The target is a bacterial protein of the MoaD/ThiS family, a group of small sulfur carriers with a ubiquitin-like fold. The binder was a nanobody of 118 residues.

Target sequence: MHDGSKTIRVTVRLFTGLDKDVGEVGQNPRDGITLNLPKGTRLRKLTKMLDLPDRYSLAYFVNGKQVGLLRKLRDGDEVACLRPSAGG

Starting nanobody: QVQLVESGGGLVQPGGSLRLSCVASGFSSKDVITNWFRQAPGKEREFVAGVIFGEDFAYYADSVKGRFTVSRDDAKNTVYLQMNSLKPEDTGVYYCKRRKRKSSPSLWGQGTQVTVSS

This is the structural model for those sequences.
């Protein structure tokens, strides 16, 4: 796990068809994508790295709590990305 | 016509190295996201590594961190994947996917085979 203080490990789970938009990276959202990112990466940069469509309109959760795009990611964070429902 | 071509795959022994290339034609090189994926037989395609034009760092799947390095040559509209310390589990077809910012369609290459076997 610990391979230096300059990177963090983050698991990203993509829902509502977003996994197909990132590159068809599987259809099991429970497994997610585990990435090594530079320390200090904020959620906005992660959404750009994964090339998420409509990234300013998606709902984002880190460890189950809804967050905004300026959230600084930490080692071990679990990020969920969803398209909002039609009601919300 | 917009095209991506991967090349540089081959057969290599464990511990060896390969450098893959992803060459684009018909694209402007600016504001391009390039992500590498791989797929072994019978498995889902998985993310490997990527880079965004204008950024000085790459990002990696945990399984390849420290062994693979992404770089780019903007004059040649090419993104490279340097793969060192190759393991049998790195075997698969490697694809690049490129997209301009969020409003553009993305493109995939046809893939290049990497086989790590003794």
């Amino acid at each position: 796990m610990h391979d230096g203080s300059k990177t963090i490990r983050v698991t990203v789970r993509l829902f509502t068809g977003l996994d197909k938009d990132v590159g068809e990276v599987g259809q099991n959202p429970r497994d997610g994508i585990t990435l090594n990112l530079p320390k200090g990466t904020r959620l906005r940069k992660l959404t750009k790295m994964l090339d998420l469509p409509d990234r300013y309109s998606l709902a984002y959760f880190v460890n189950g709590k809804q967050v905004g795009l300026l959230r600084k990611l930490r080692d071990g964070d679990e990020v969920a990305c969803l398209r909002p429902s039609a009601g919300g | 016509q917009v095209q991506l071509v991967e090349s540089g795959g081959g057969l290599v022994q464990p511990g060896g190295s390969l450098r893959l290339s992803c060459v684009a034609s018909g694209f402007s090189s600016k504001d391009v996201i390039t992500n590498w994926f791989r797929q072994a037989p019978g498995k889902e395609r998985e993310f490997v590594a990527g880079v965004i034009f204008g950024e000085d760092f790459a990002y990696y799947a945990d399984s390849v961190k420290g062994r693979f390095t992404v770089s780019r040559d903007d004059a040649k509209n090419t993104v490279y994947l340097q793969m060192n310390s190759l393991k049998p589990e790195d075997t698969g077809v490697y694809y690049c996917k490129r997209r301009k910012r969020k409003s553009s369609p993305s493109l995939w290459g046809q893939g290049t085979q990497v086989t790590v076997s003794s």

The site ran from a strand of the target (Thr34 to Pro38) across a helix bearing Lys45, Lys48, Met49 and Leu50 to the loop residue Asp51. It also took in Arg9 and the stretch from Asp21 to Gly26. The starting nanobody met this surface with its framework and all three CDR loops. Residues are numbered sequentially along each chain, not by an antibody scheme. All structures and outcomes here were predicted by computation, and none was tested experimentally.

## Step 1: I52N and E55D

One would expect the I52N/E55D variant to bind more weakly than the starting design. In the binder's CDR2, Ile52 had rested against the target's Lys48 and Met49, and Glu55 had formed a salt bridge with Lys45. The variant could not be placed reliably, so its contacts were unknown. Aspartate kept the charge but may have been too short to reach the lysine. Neither swap was kept.

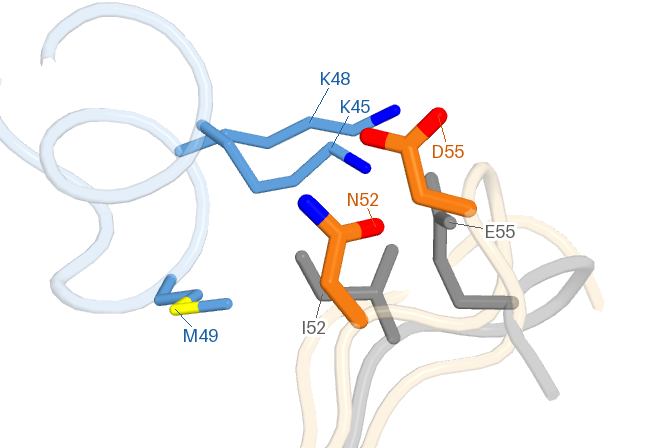
I52N and E55D near target Lys45, Lys48 and Met49, overlaid on the earlier pose, with old side chains gray, new ones orange and target residues blue. Dashes in these pictures mark polar contacts in a single prediction; only those that persist from model to model count as bonds in the text.

## Step 2: Y59I and S106A

The predicted effect of Y59I with S106A on binding was strongly favorable. The binder's Tyr59, in CDR2, had touched the target's Met49 and hydrogen-bonded to its backbone. Ile59 gave up that bond but lay against both Leu37 and Met49, a greasy patch that plausibly suited a branched hydrocarbon.

Position 106, in CDR3, made no lasting contact before or after, so Y59I was the likelier cause, though it was not tested alone. Elsewhere, the binder's Phe57 reached Thr41 and its Lys97 paired with Asp51, while its Ile33 left Asp51. Both swaps were carried forward.

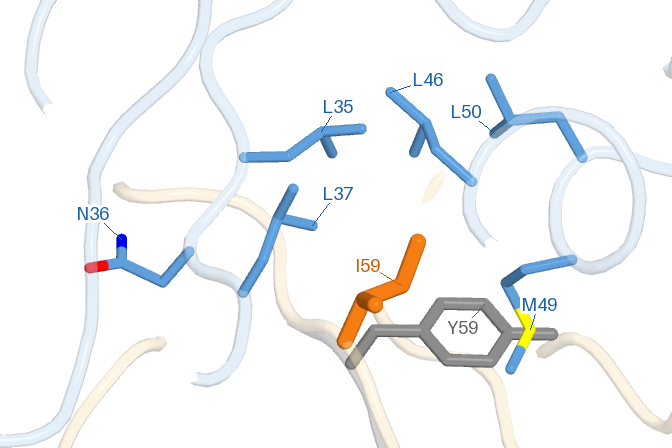
Y59I among target Leu35, Asn36, Leu37, Leu46, Met49 and Leu50.

## Step 3: I33F and F57I

The I33F/F57I variant's predicted affinity was much lower than that of the best design so far. The binder's Ile33, in CDR1, had leaned on the target's Lys48, while Phe57, in CDR2, had covered Pro38, Thr41, Lys45 and Met49. No dependable arrangement emerged for the variant. Isoleucine may have been unable to span the same surface as a flat ring, or the larger residue at 33 may have crowded the helix.

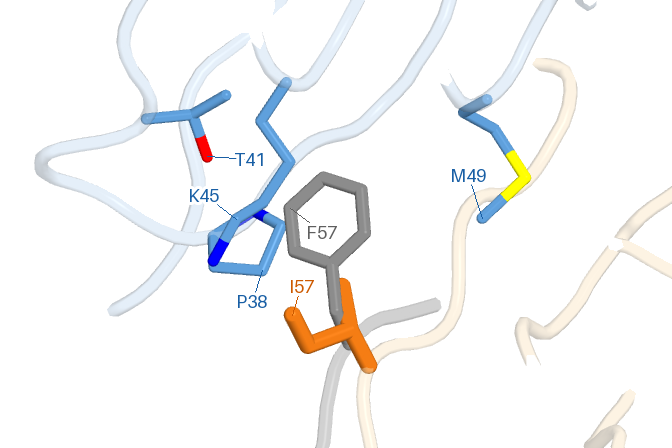
F57I overlaid on the earlier pose, with target Pro38, Thr41, Lys45 and Met49.

## Step 4: I59Q and K97Y

I59Q with K97Y yielded a binder predicted to grip far less firmly than the best design so far. The swaps replaced the isoleucine that met the target's Leu37 and Met49 and the CDR3 lysine that paired with Asp51. The variant's position was uncertain. A polar amide was probably a poor match for the hydrophobic patch, although the lost charge may also have counted.

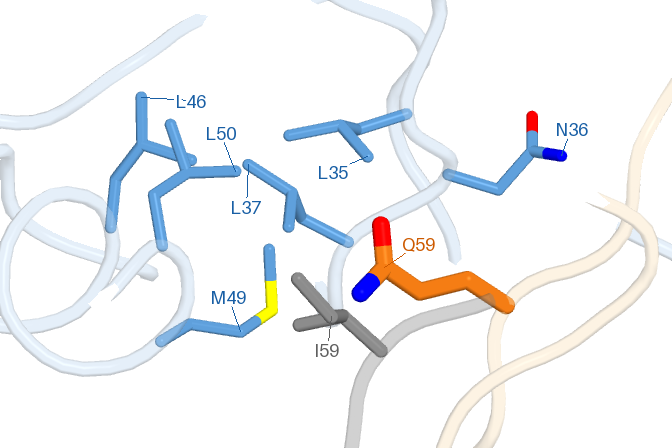
I59Q with target Leu35, Asn36, Leu37, Leu46, Met49 and Leu50.

## Step 5: K97F and K102R

One would expect the K97F/K102R variant to bind about as tightly as the best design so far. The binder's Phe97 still touched the target's Asp51 but could form no salt bridge. Lys102, also in CDR3, had made no stable contact, whereas Arg102 paired with Asp51, lay against Pro53 and hydrogen-bonded to the backbones of Asp21 and Asp51.

Among other shifts, the binder's Glu55 lost a salt bridge to Lys48. The arginine may have taken over the lysine's role at Asp51, but the pair was not kept.

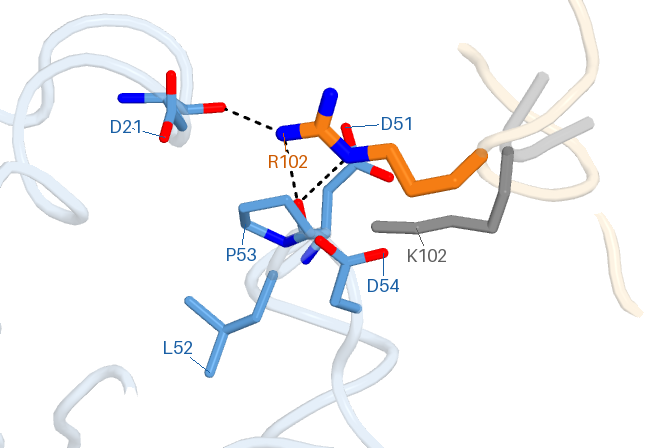
K102R with target Asp21, Asp51, Leu52, Pro53 and Asp54.

## Step 6: I52N and K102G

The computed effect of I52N with K102G was roughly neutral. The binder's Asn52 stayed against the target's Met49 but lost the isoleucine's contact with Lys48, and position 102 held no lasting contact in either form. Asparagine thus seemed tolerable at 52. That cast suspicion on E55D in step 1, although the surrounding design had since changed. The best design so far stood.

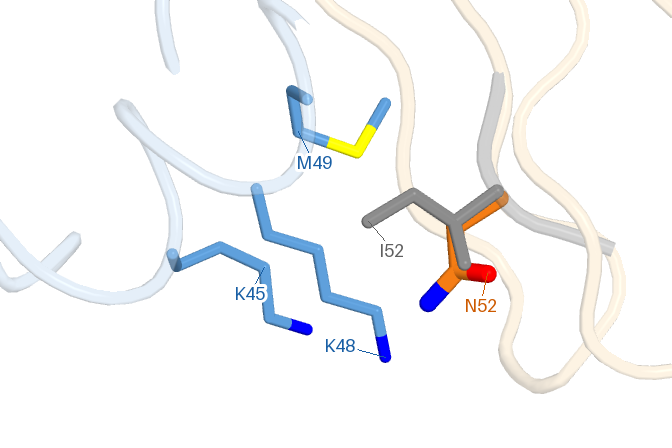
I52N beside target Lys45, Lys48 and Met49.

## Step 7: N35V and E55T

Affinity was predicted to be much lower for the N35V/E55T variant than for the best design so far. The binder's Asn35, in CDR1, had hydrogen-bonded to the backbone of the target's Met49, and Glu55 had paired with Lys45 and Lys48. Neither replacement kept a stable contact, and the binder's Ile52 and Trp108 came away from Lys48 and Gly23, respectively. Valine has no side-chain group for hydrogen bonding, and threonine lacks glutamate's charge and reach, so either could have been responsible.

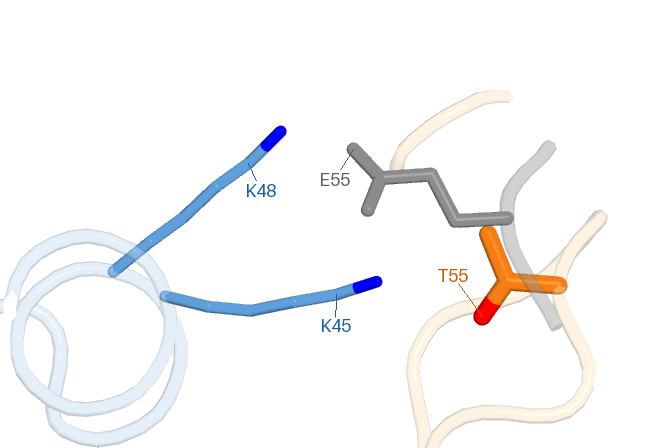
E55T with target Lys45 and Lys48.

## Step 8: I59S and K102S

I59S with K102S gave a binder expected to hold the target far less firmly than the best design so far. The binder's Ser59 still touched the target's Met49 and hydrogen-bonded to the backbone of Asn36, but it lost Leu37. Ser102 gained backbone hydrogen bonds at the target's Asp54 and Arg55, while the binder's Lys97 parted from Asp51. The new polar contacts apparently could not make up for the lost hydrophobic cover and salt bridge.

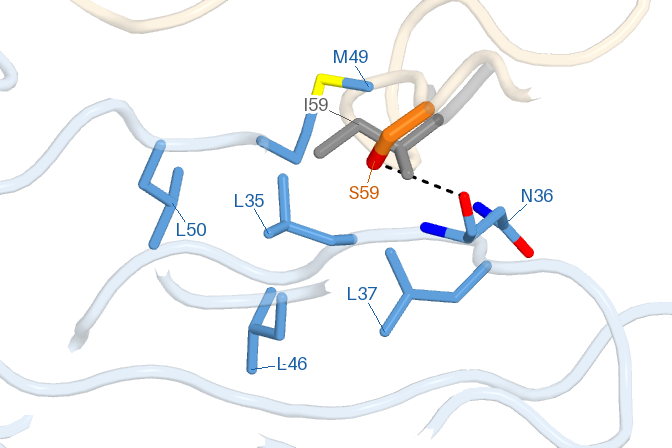
I59S among target Leu35, Asn36, Leu37, Leu46, Met49 and Leu50.

## Step 9: I52V and K97A

One would expect the I52V/K97A variant to bind much more weakly than the best design so far. Both swaps shortened binder side chains, one that had met the target's Lys48 and Met49 and one that had paired with Asp51. The complex could not be modelled with confidence. Since position 52 had tolerated asparagine, the likelier problem was removing the charge at 97 with nothing to replace it.

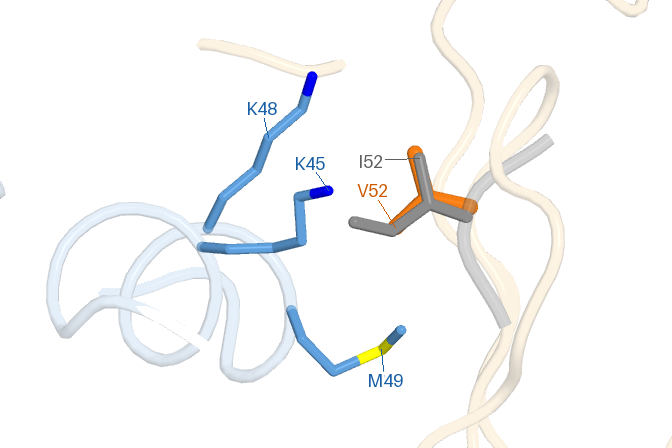
I52V overlaid on the earlier pose, with target Lys45, Lys48 and Met49.

## Step 10: G50A and K97S

The modelled effect of G50A with K97S was strongly detrimental. The binder's Gly50, in CDR2, had only grazed the target's Met49, and no trustworthy structure showed what alanine did there. Serine at 97 was short and uncharged, so an uncompensated loss of the Asp51 salt bridge was again a plausible cause.

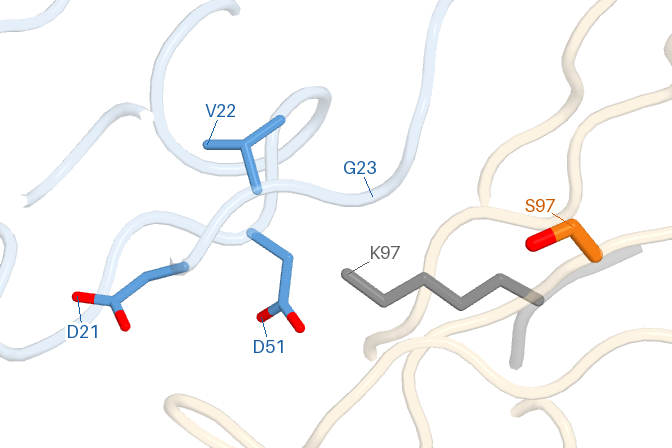
K97S with target Asp21, Val22, Gly23 and Asp51.

## Step 11: N35D and F57L

The N35D/F57L variant's computed affinity fell far below that of the best design so far. Its placement was unresolved, leaving only the old contacts as a guide. Unlike the binder's Asn35, a charged aspartate could not donate a hydrogen bond to the backbone of the target's Met49. Leucine at 57 also offered less surface than phenylalanine to the patch between Pro38 and Met49.

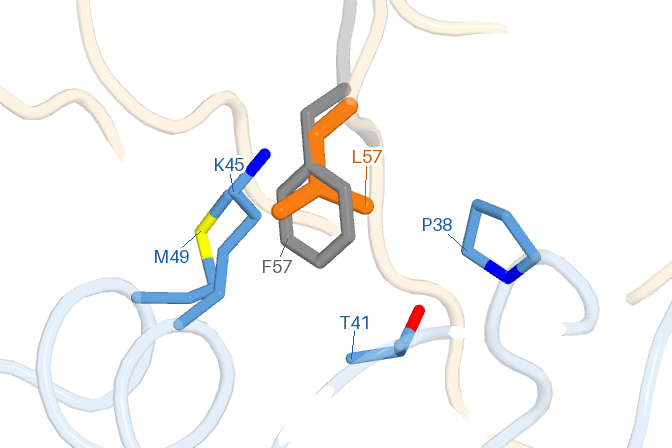
F57L overlaid on the earlier pose, with target Pro38, Thr41, Lys45 and Met49.

## Step 12: G50S and V51M

G50S with V51M yielded a binder predicted to grip about as firmly as the best design so far. Where glycine had hardly met the target's Met49, the binder's Ser50 pressed against it and hydrogen-bonded to its backbone. Its CDR2 neighbor at 51 only brushed Met49, whether valine or methionine. The binder's Ile52 and Glu55 both lost Lys48, which may have offset the new bond. Neither swap was adopted.

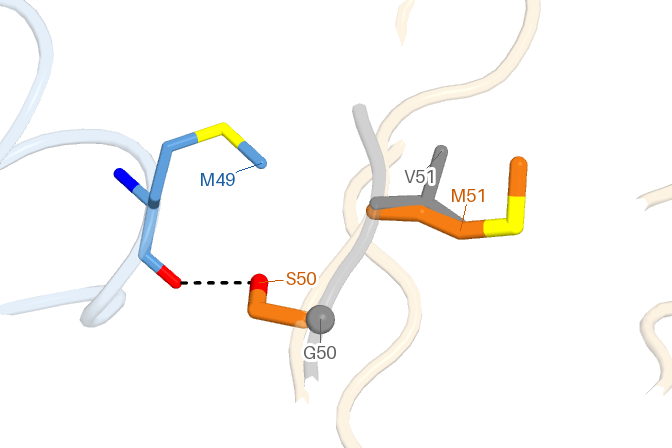
G50S and V51M beside target Met49.

## Step 13: I33V and G50S

One would expect the I33V/G50S variant to bind more tightly than the best design so far. The binder's Val33 kept the contact with the target's Lys48 and added Met49. Ser50 again touched Met49 and hydrogen-bonded to its backbone, while the binder's Asn35 gave up its own bond there and Glu55 lost Lys48.

The smaller valine may have let the helix settle closer to the serine. Because G50S had been neutral alongside V51M, the gain could not be assigned to serine alone. Both swaps were carried forward.

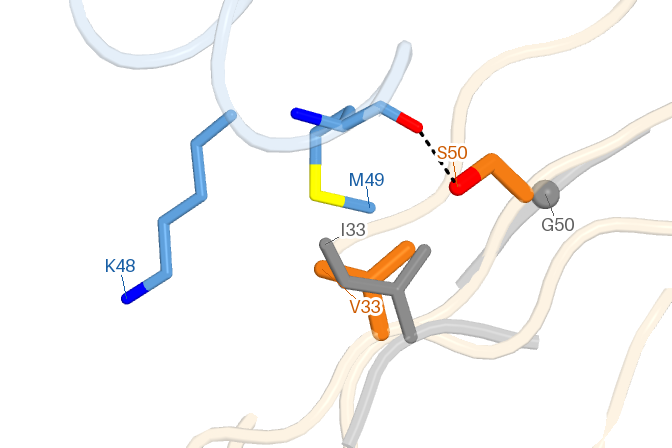
I33V and G50S with target Lys48 and Met49.

## Step 14: I52L and R99D

The predicted effect of I52L with R99D was heavily unfavorable. The binder's Arg99, in CDR3, had lain against the target's Asp51 and formed a salt bridge with it. Aspartate would put like charges together, probably a greater disturbance than exchanging isoleucine for leucine beside Lys48 and Met49. No reliable model of the complex was available to confirm this.

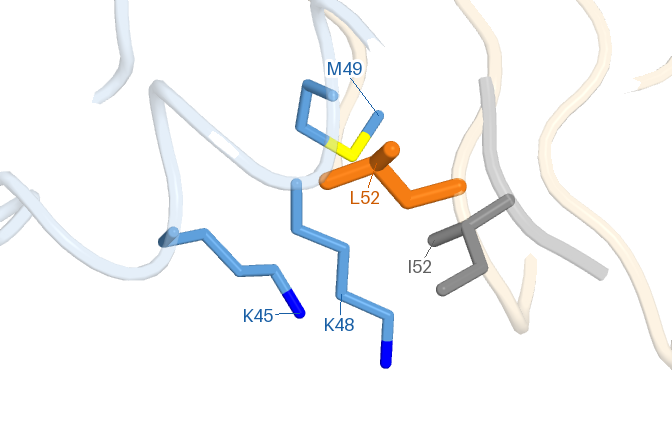
I52L overlaid on the earlier pose, with target Lys45, Lys48 and Met49.

## Step 15: E55Q and F57L

The E55Q/F57L variant's expected affinity was much lower than that of the best design so far. The binder's Gln55 made a hydrogen bond to the target's Lys45 in place of the salt bridge. Leu57 retained Pro38, Lys45 and Met49 but no longer reached Thr41. The binder's Lys65 gained a hydrogen bond to Thr7, but its Lys102 came close to the like-charged Lys48. Poorer charge pairing and reduced cover may both have contributed.

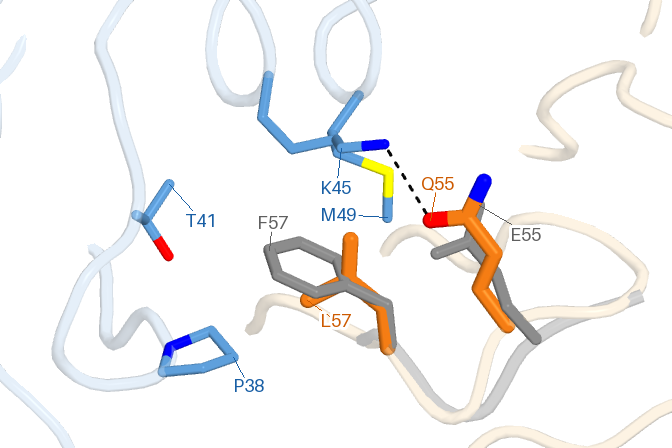
F57L and E55Q with target Pro38, Thr41, Lys45 and Met49.

## Step 16: D31Y and F57L

D31Y with F57L produced a binder predicted to grip less firmly than the best design so far. The binder's Asp31, in CDR1, had only skimmed the target's Lys48, and Tyr31 found no lasting contact. Leu57 again missed Thr41. The binder's Asn35 regained its bond to the Met49 backbone and its framework Arg45 touched Val25, but these apparently did not compensate. The missing ring at 57 was the likelier cause, though it was not isolated.

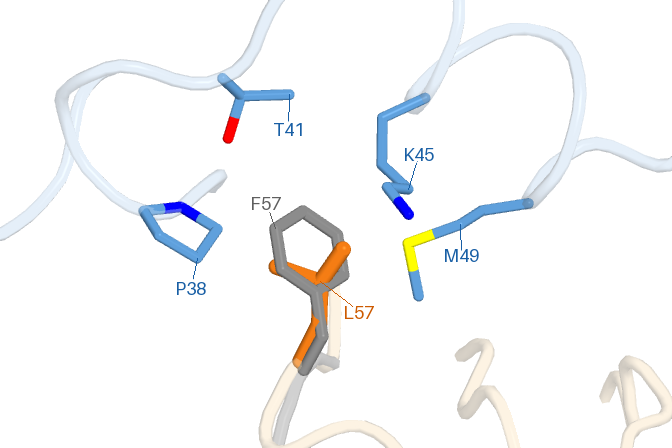
F57L beside target Pro38, Thr41, Lys45 and Met49.

## The resulting design

The best design overall came from step 13 and carried I33V, G50S, Y59I and S106A. It was predicted to bind far better than the starting nanobody, and its interface was modelled with confidence.

Final sequence: QVQLVESGGGLVQPGGSLRLSCVASGFSSKDVVTNWFRQAPGKEREFVASVIFGEDFAIYADSVKGRFTVSRDDAKNTVYLQMNSLKPEDTGVYYCKRRKRKSSPALWGQGTQVTVSS

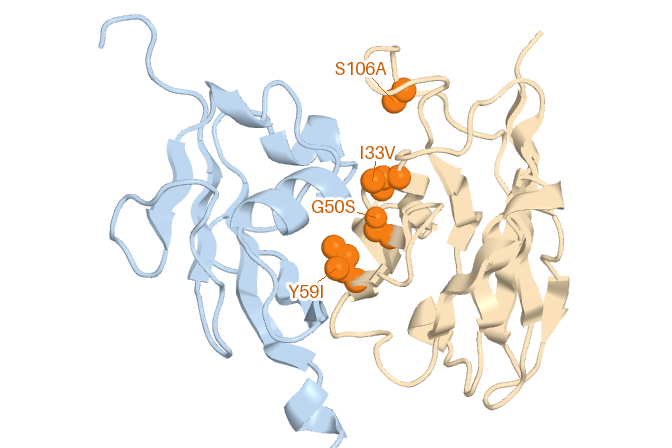
The whole final complex, with the target pale blue, the binder pale orange and the side chains that differ from the start as orange spheres.

## What this target wants

The predictions favored close, mostly hydrophobic cover around the target's Met49. On the binder, that meant isoleucine at 59 against Leu37, Met49 and Leu50, phenylalanine at 57 reaching Pro38 and Thr41, and valine at 33 together with a small hydrogen-bonding serine at 50. Isoleucine at 52 added cover, although asparagine was tolerated in one pairing.

Around this core, the predictions favored complementary charges: binder Glu55 for the target's Lys45, and binder Lys97 and Arg99 for Asp51. The framework supplied contacts that no swap tested directly. Its Phe47 met Leu35 and Leu50, Tyr60 and Asp62 bonded to the strand backbone, Asp62 paired with Arg9, and Phe37, Glu44 and Trp108 lay along Val22 to Val25.

The changes to avoid, by these predictions, were glutamine or serine at 59, an aliphatic residue at 57, a shorter or uncharged one at 55, valine or aspartate at 35, an acid at 99, and removal of Lys97 without another positive partner for Asp51. Every swap was made in a pair, so each of these preferences remained an inference.